# Side-chain replacements in a minibinder against an M67 family peptidase

The target, an M67 family peptidase from Candidatus Solibacter sp., has the sequence: MIRIEAAAWERMLEHARSCYPEEACGAMVGVRQDALKCVWSAVPLDNVWAGSRRSHYRVDPSELLGIERAAQQQGGEVLGIYHSHPDEEAYFSQTDLQNACPWYCYLVLSIRAGVFAGASGWQPDEDLSAAAEEPLWLPGASGEESKCPGS

The starting binder, 67 residues long, has the sequence: QEEEKRFERIKKRFEWLEKRIDKLEKKLKDSDDDERLRRLLQDLIQMFMEFYDAFAKYIPKHFFFPQ

The target site combines helical residues, including P61, S62, L65, E68, R69 and Q72, with loop residues such as W49, R58 and C101 to W103. The binder's first helix lies against target W103 and its neighbours, while the second runs from target R58 to L65. All structures and binding outcomes here are computed rather than measured. Each mutant is compared with the parent sequence, the best design so far, and replacement positions always refer to the binder.

## 1. Position 36

Grafting R to E at position 36 onto the parent sequence leaves its predicted grip about the same. This second-helix residue trades a glancing contact with target T95 and N99 for one with H56, which suggests a peripheral role. The parent is retained.

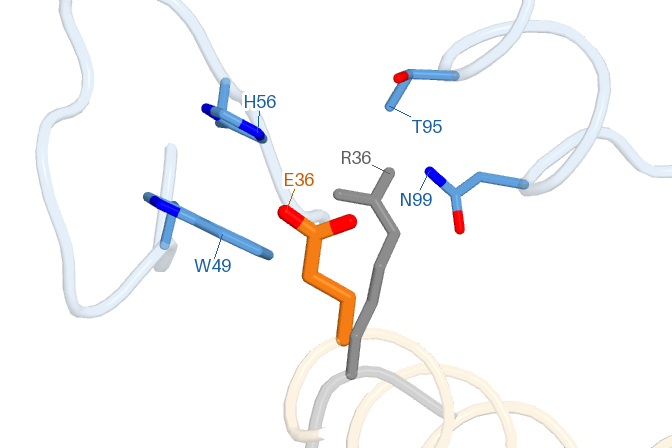
R to E at position 36 near target W49, H56, T95 and N99, with the old side chain gray, the new one orange and target residues blue. Dashes in these pictures mark polar contacts in a single prediction; the text goes by what most predictions agree on, which may be fewer bonds.

## 2. Positions 20, 40 and 50

For R to H at position 20, L to V at 40 and E to R at 50, the predicted result is a large loss of binding. No reliable complex emerges. In the parent, which stays, binder R20 hydrogen-bonds to the backbone of target Q98 and binder E50 to target S62. Histidine may lack the reach, and arginine reverses a charge, but the causes cannot be separated.

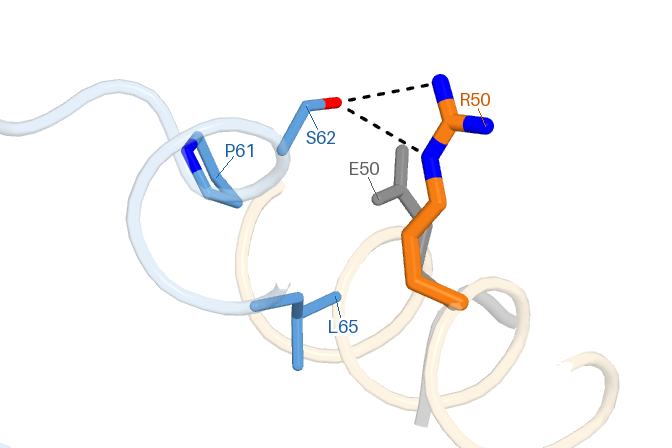
E to R at position 50, with target P61, S62 and L65.

## 3. Position 54

Applied to the parent sequence, A to W at position 54 favors binding in the model. Alanine on the second helix touches only target L65, whereas the broad indole ring lies against E68, R69 and Q72, plausibly covering their aliphatic stems. Binder Q46 also gains a hydrogen bond to target S62. This mutant becomes the parent.

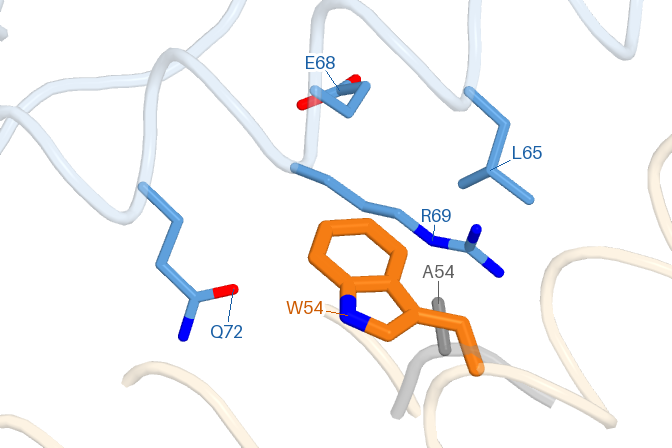
A to W at position 54, with target L65, E68, R69 and Q72.

## 4. Positions 20, 39 and 50

Introducing R to E at position 20, R to Y at 39 and E to V at 50 sharply loosens the predicted grip. The binder finds no dependable placement. Its R39 has no stable contact in the parent, so suspicion falls on the hydrogen bonds that positions 20 and 50 make to target Q98 and S62. The mutant is discarded.

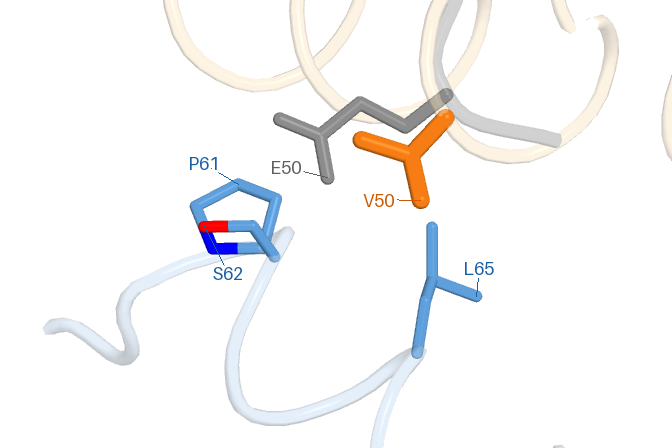
E to V at position 50, with target P61, S62 and L65.

## 5. Positions 35 and 51

With E to Q at position 35 and F to Y at 51, computed binding shows a gain over the parent. Neither residue at 35 engages the target steadily. Tyrosine keeps the phenylalanine's contact with target L65 and adds W103, while binder E50 gains a salt bridge to target R69. The hydroxyl-bearing ring is the likelier contributor, though it is not tested alone. Both replacements are carried forward.

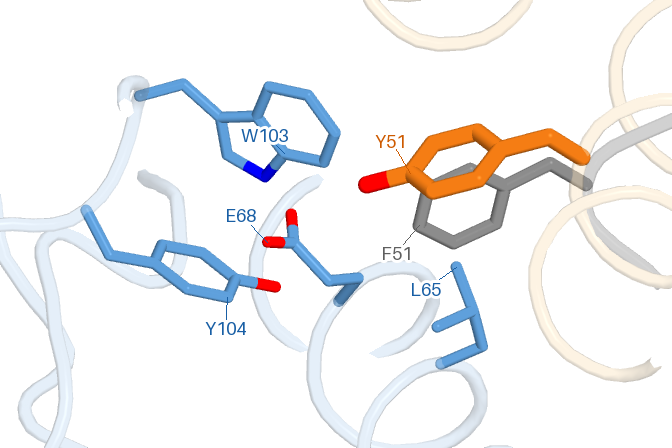
F to Y at position 51, with target L65, E68, W103 and Y104.

## 6. Positions 36 and 40

Together, R to L at position 36 and L to A at 40 are predicted to disfavor binding. The new leucine rests on target W49, but alanine only grazes N99, where its predecessor brushed both Q98 and N99. Such light contacts hardly explain the decline, and the parent stands.

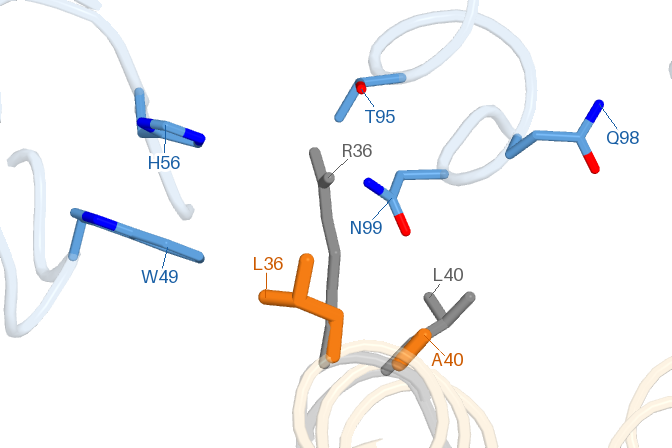
R to L at position 36 and L to A at 40, with target W49, H56, Q98 and N99.

## 7. Positions 6 and 50

Grafting on R to K at position 6 and E to L at 50 leaves the modelled grip essentially unchanged. Lysine on the first helix nearly loses touch with target Q72. Leucine gives up the hydrogen bond to target S62 and the salt bridge to R69 but lies against P61, S62 and L65, so nonpolar contact may compensate. Neither replacement is kept.

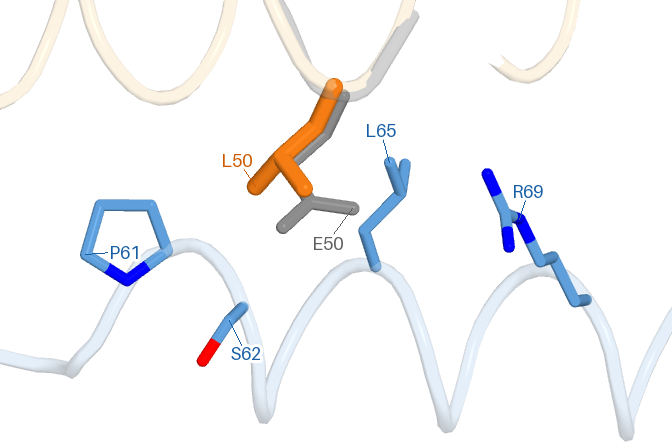
E to L at position 50, with target P61, S62, L65 and R69.

## 8. Position 6

For R to F at position 6, the expected result is parity in binding. The ring leans on target Q72 as arginine does, and binder R9 gains a hydrogen bond to that residue. A positive charge seems dispensable here. The parent is unchanged.

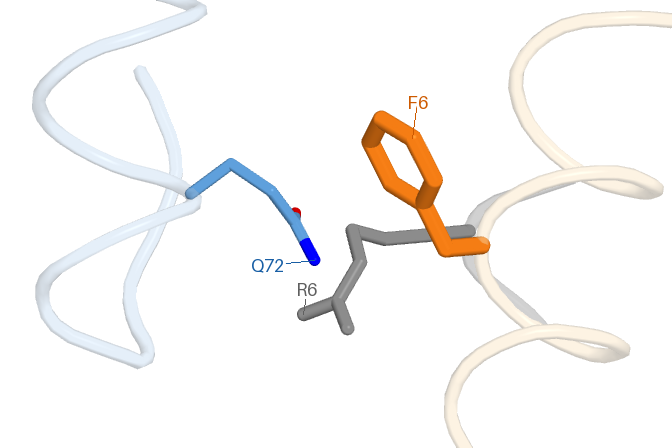
R to F at position 6, with target Q72.

## 9. Positions 43, 47 and 51

Applied together, D to N at position 43, M to L at 47 and Y to R at 51 strongly disfavor predicted binding. The complex cannot be modelled convincingly. Asparagine cannot reproduce the salt bridge to target R58, and the other replacements alter side chains that cover target L65, C101 and W103. Any of them could be responsible, and none is adopted.

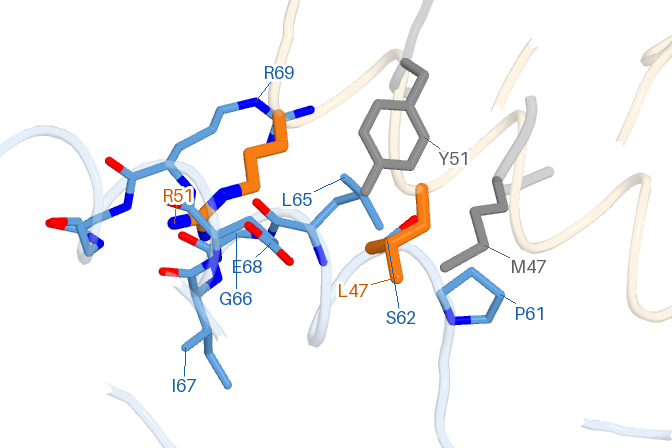
M to L at position 47 and Y to R at 51, laid onto the earlier design's pose, with target P61, S62 and L65 to A71.

## 10. Positions 9 and 36

Combining R to A at position 9 with R to E at 36 improves the predicted grip. Position 9 loses a faint contact with target E77, and the glutamate only skims target W49 and H56. Elsewhere, binder R20 adds a hydrogen bond to target Q98, binder Y51 adds one to target E68, and binder L40 settles on target N99. Since the replacement at 36 was neutral in mutant 1, the benefit may come from position 9 or from the combination. This is the new parent.

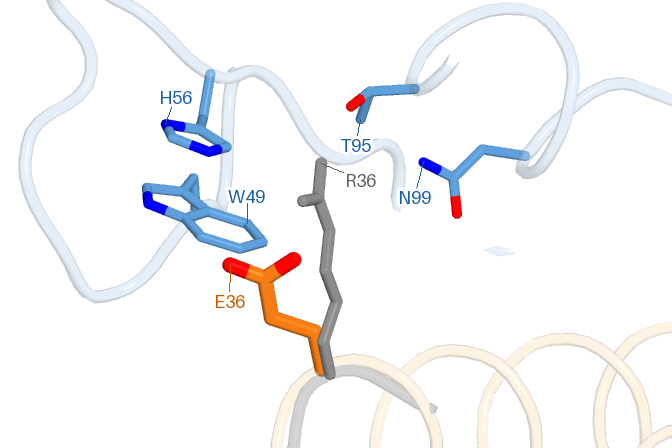
R to E at position 36, with target W49, H56, T95 and N99.

## 11. Positions 17 and 50

For L to Y at position 17 and E to W at 50, the computed result is a heavy loss of binding. Tyrosine keeps the first helix's contact with target W103. Tryptophan abandons target S62 and R69 for L65 and E68, and binder M47 loses target C101. Since leucine is tolerated at 50, excess bulk is a likelier cause than lost charge, though position 17 may share the blame. The parent remains.

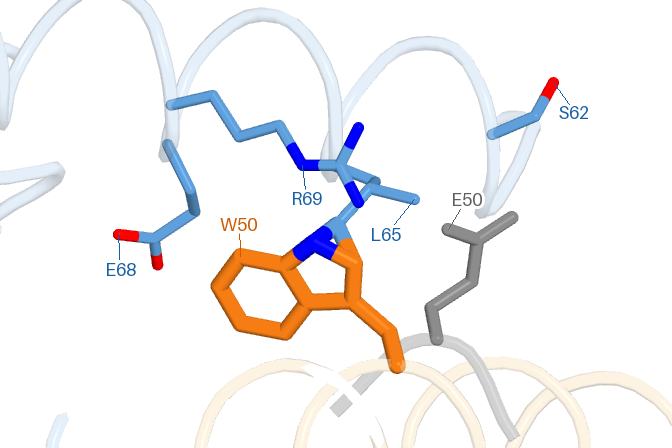
E to W at position 50, with target S62, L65, E68 and R69.

## 12. Positions 20, 43 and 51

In the model, R to Y at position 20, D to T at 43 and Y to W at 51 greatly disfavor binding. No trustworthy pose is found. The mutant removes the arginine that bonds to target Q98, the charge paired with target R58, and the hydroxyl-bearing ring that hydrogen-bonds to target E68, W103 and Y104. Aromatic bulk probably cannot replace these directional contacts, and the mutant is dropped.

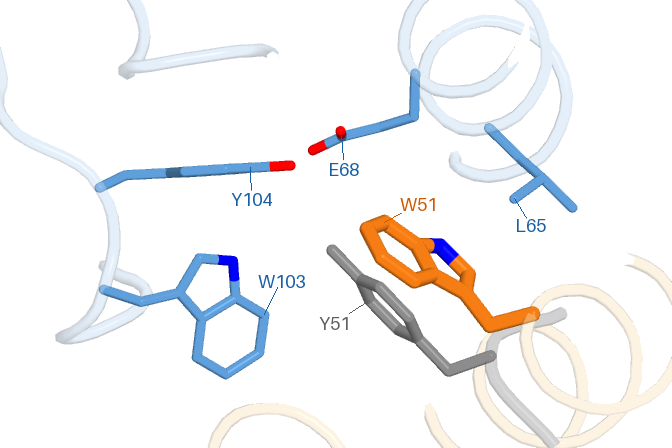
Y to W at position 51, with target L65, E68, W103 and Y104.

## 13. Positions 13, 39 and 40

Placing R to N at position 13, R to N at 39 and L to N at 40 on the parent severely weakens its predicted grip. Position 13 still touches target W103 but loses its salt bridge to E68, and binder Y51 also loses its hydrogen bond to that glutamate. Positions 39 and 40 draw back from target W49 and N99. Leaving target E68 without these partners may be the main cost. The parent is retained.

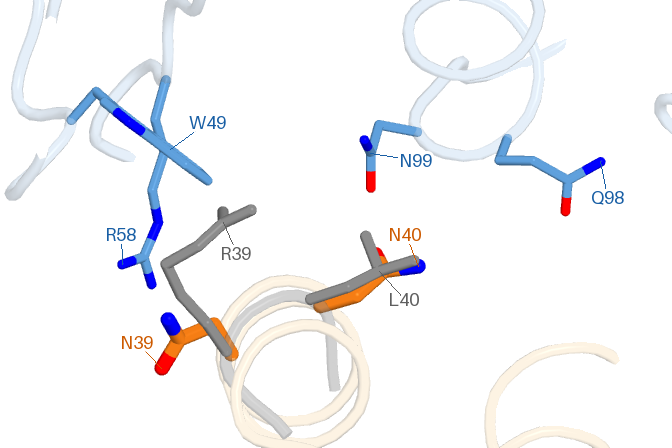
R to N at position 39 and L to N at 40, with target W49, R58, Q98 and N99.

## 14. Positions 14, 39 and 54

With F to I at position 14, R to A at 39 and W to E at 54, the prediction is a gain in binding. Position 14 makes no lasting target contact. Alanine still touches target R58 but removes a positive charge beside it, plausibly easing repulsion. Glutamate gives up nearly all the tryptophan's contacts, and binder Y51 leaves target W103, but binder R6 gains a salt bridge to target E68. All three replacements go forward, with the credit unresolved.

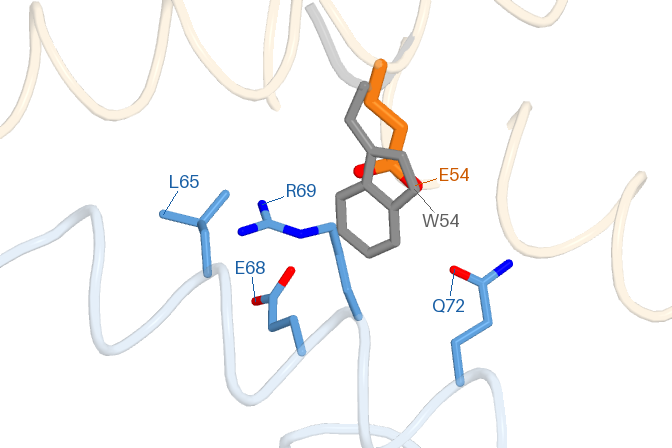
W to E at position 54, with target L65, E68, R69 and Q72.

## 15. Position 46

Applied to the parent sequence, Q to I at position 46 is predicted to be binding-neutral. Isoleucine keeps the contact with target P61 but cannot hydrogen-bond to S62, suggesting that this bond adds little. Glutamine stays.

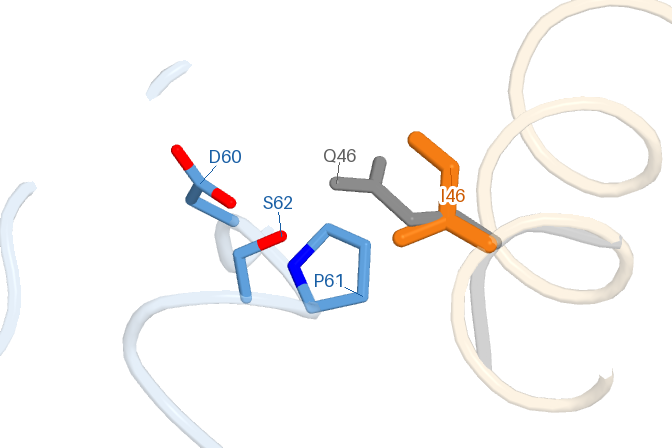
Q to I at position 46, with target D60, P61 and S62.

## 16. Positions 42, 54 and 60

Grafting on Q to E at position 42, E to W at 54 and P to I at 60 leaves the expected grip much as it is. Glutamate forms a salt bridge to target R58, tryptophan again covers target E68, R69 and Q72, and position 60, in a loop, makes no steady contact. Binder R6 and Y51 lose their bonds to target E68, which may offset the additions. The parent stands.

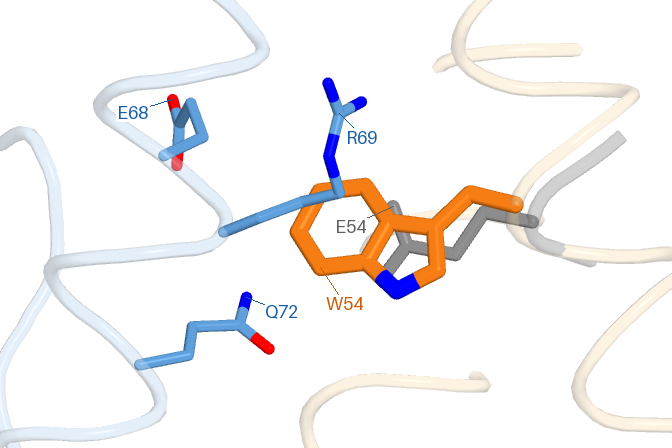
E to W at position 54, with target E68, R69 and Q72.

## 17. Positions 20 and 51

For R to S at position 20 and Y to M at 51, the predicted result is a steep loss of binding. The binder has no reliable pose. Serine is probably too short to reach target Q98, and methionine lacks both the ring against target L65 and the hydroxyl for E68. Neither replacement is kept.

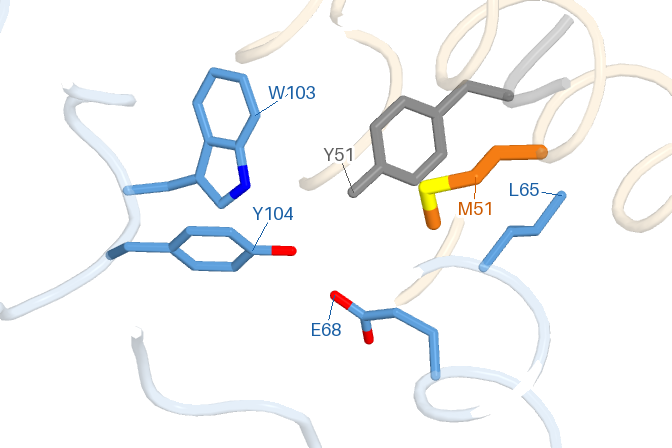
Y to M at position 51, with target L65, E68, W103 and Y104.

## 18. Position 42

On its own, Q to E at position 42 is binding-neutral in the model. A marginal contact with target R58 becomes a salt bridge, but binder D43 already pairs with that arginine, so a second acid may be redundant. The parent is unchanged.

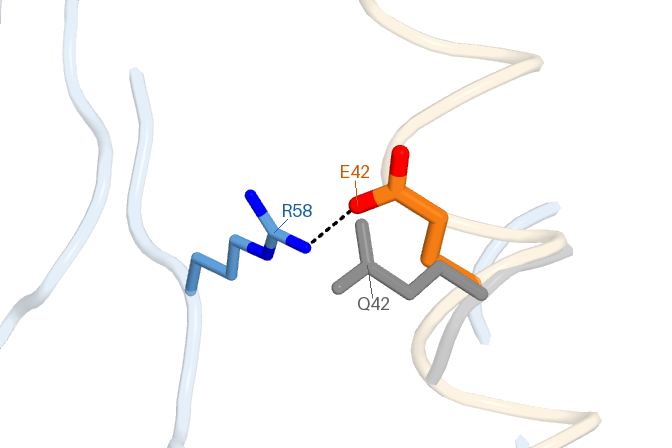
Q to E at position 42, with target R58.

## 19. Positions 3, 50 and 62

Introducing E to A at position 3, E to G at 50 and H to N at 62 leaves the predicted grip about level. Positions 3 and 62 have no steady target contact. Glycine forfeits the bonds to target S62 and R69, while binder Y51 regains target W103, perhaps compensating. The parent is retained.

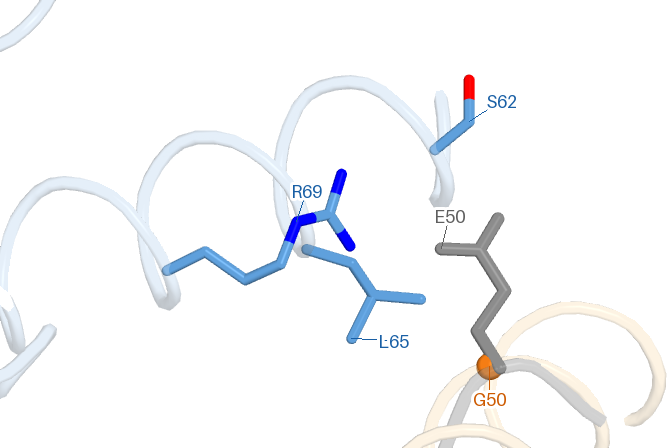
E to G at position 50, with target S62, L65 and R69.

## What the predictions favor

The best design is mutant 14, which has a confidently modelled interface and far better predicted binding than the start. Its sequence is: QEEEKRFEAIKKRIEWLEKRIDKLEKKLKDSDDDQELRALLQDLIQMFMEYYDEFAKYIPKHFFFPQ

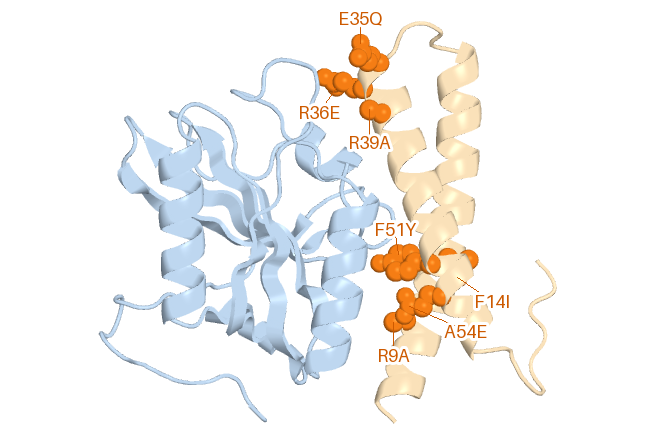
The final complex, with the target pale blue, the binder pale orange and side chains that differ from the start as orange spheres.

On the first helix, the predictions favor R13 paired with target E68 and R20 reaching target Q98. Between them, binder W16 and L17 provide nonpolar cover for target W103, although W16 is never varied. On the second helix, they favor an acidic D43 against target R58, a nonpolar L40 and M47 beside target N99 and C101, and Y51, whose ring meets target L65 and whose hydroxyl suits E68. Every mutant that replaces R13, R20, D43 or Y51 fares far worse, though always with other replacements present.

Positions 6, 42 and 46 are more permissive, and tryptophan at 54 helps early but proves dispensable. Position 50 accepts glutamate, leucine or glycine, whereas mutants carrying arginine, valine or tryptophan there fare badly. The predictions thus argue against crowding target L65, leaving E68 without polar partners and, more tentatively, placing positive charge beside R58.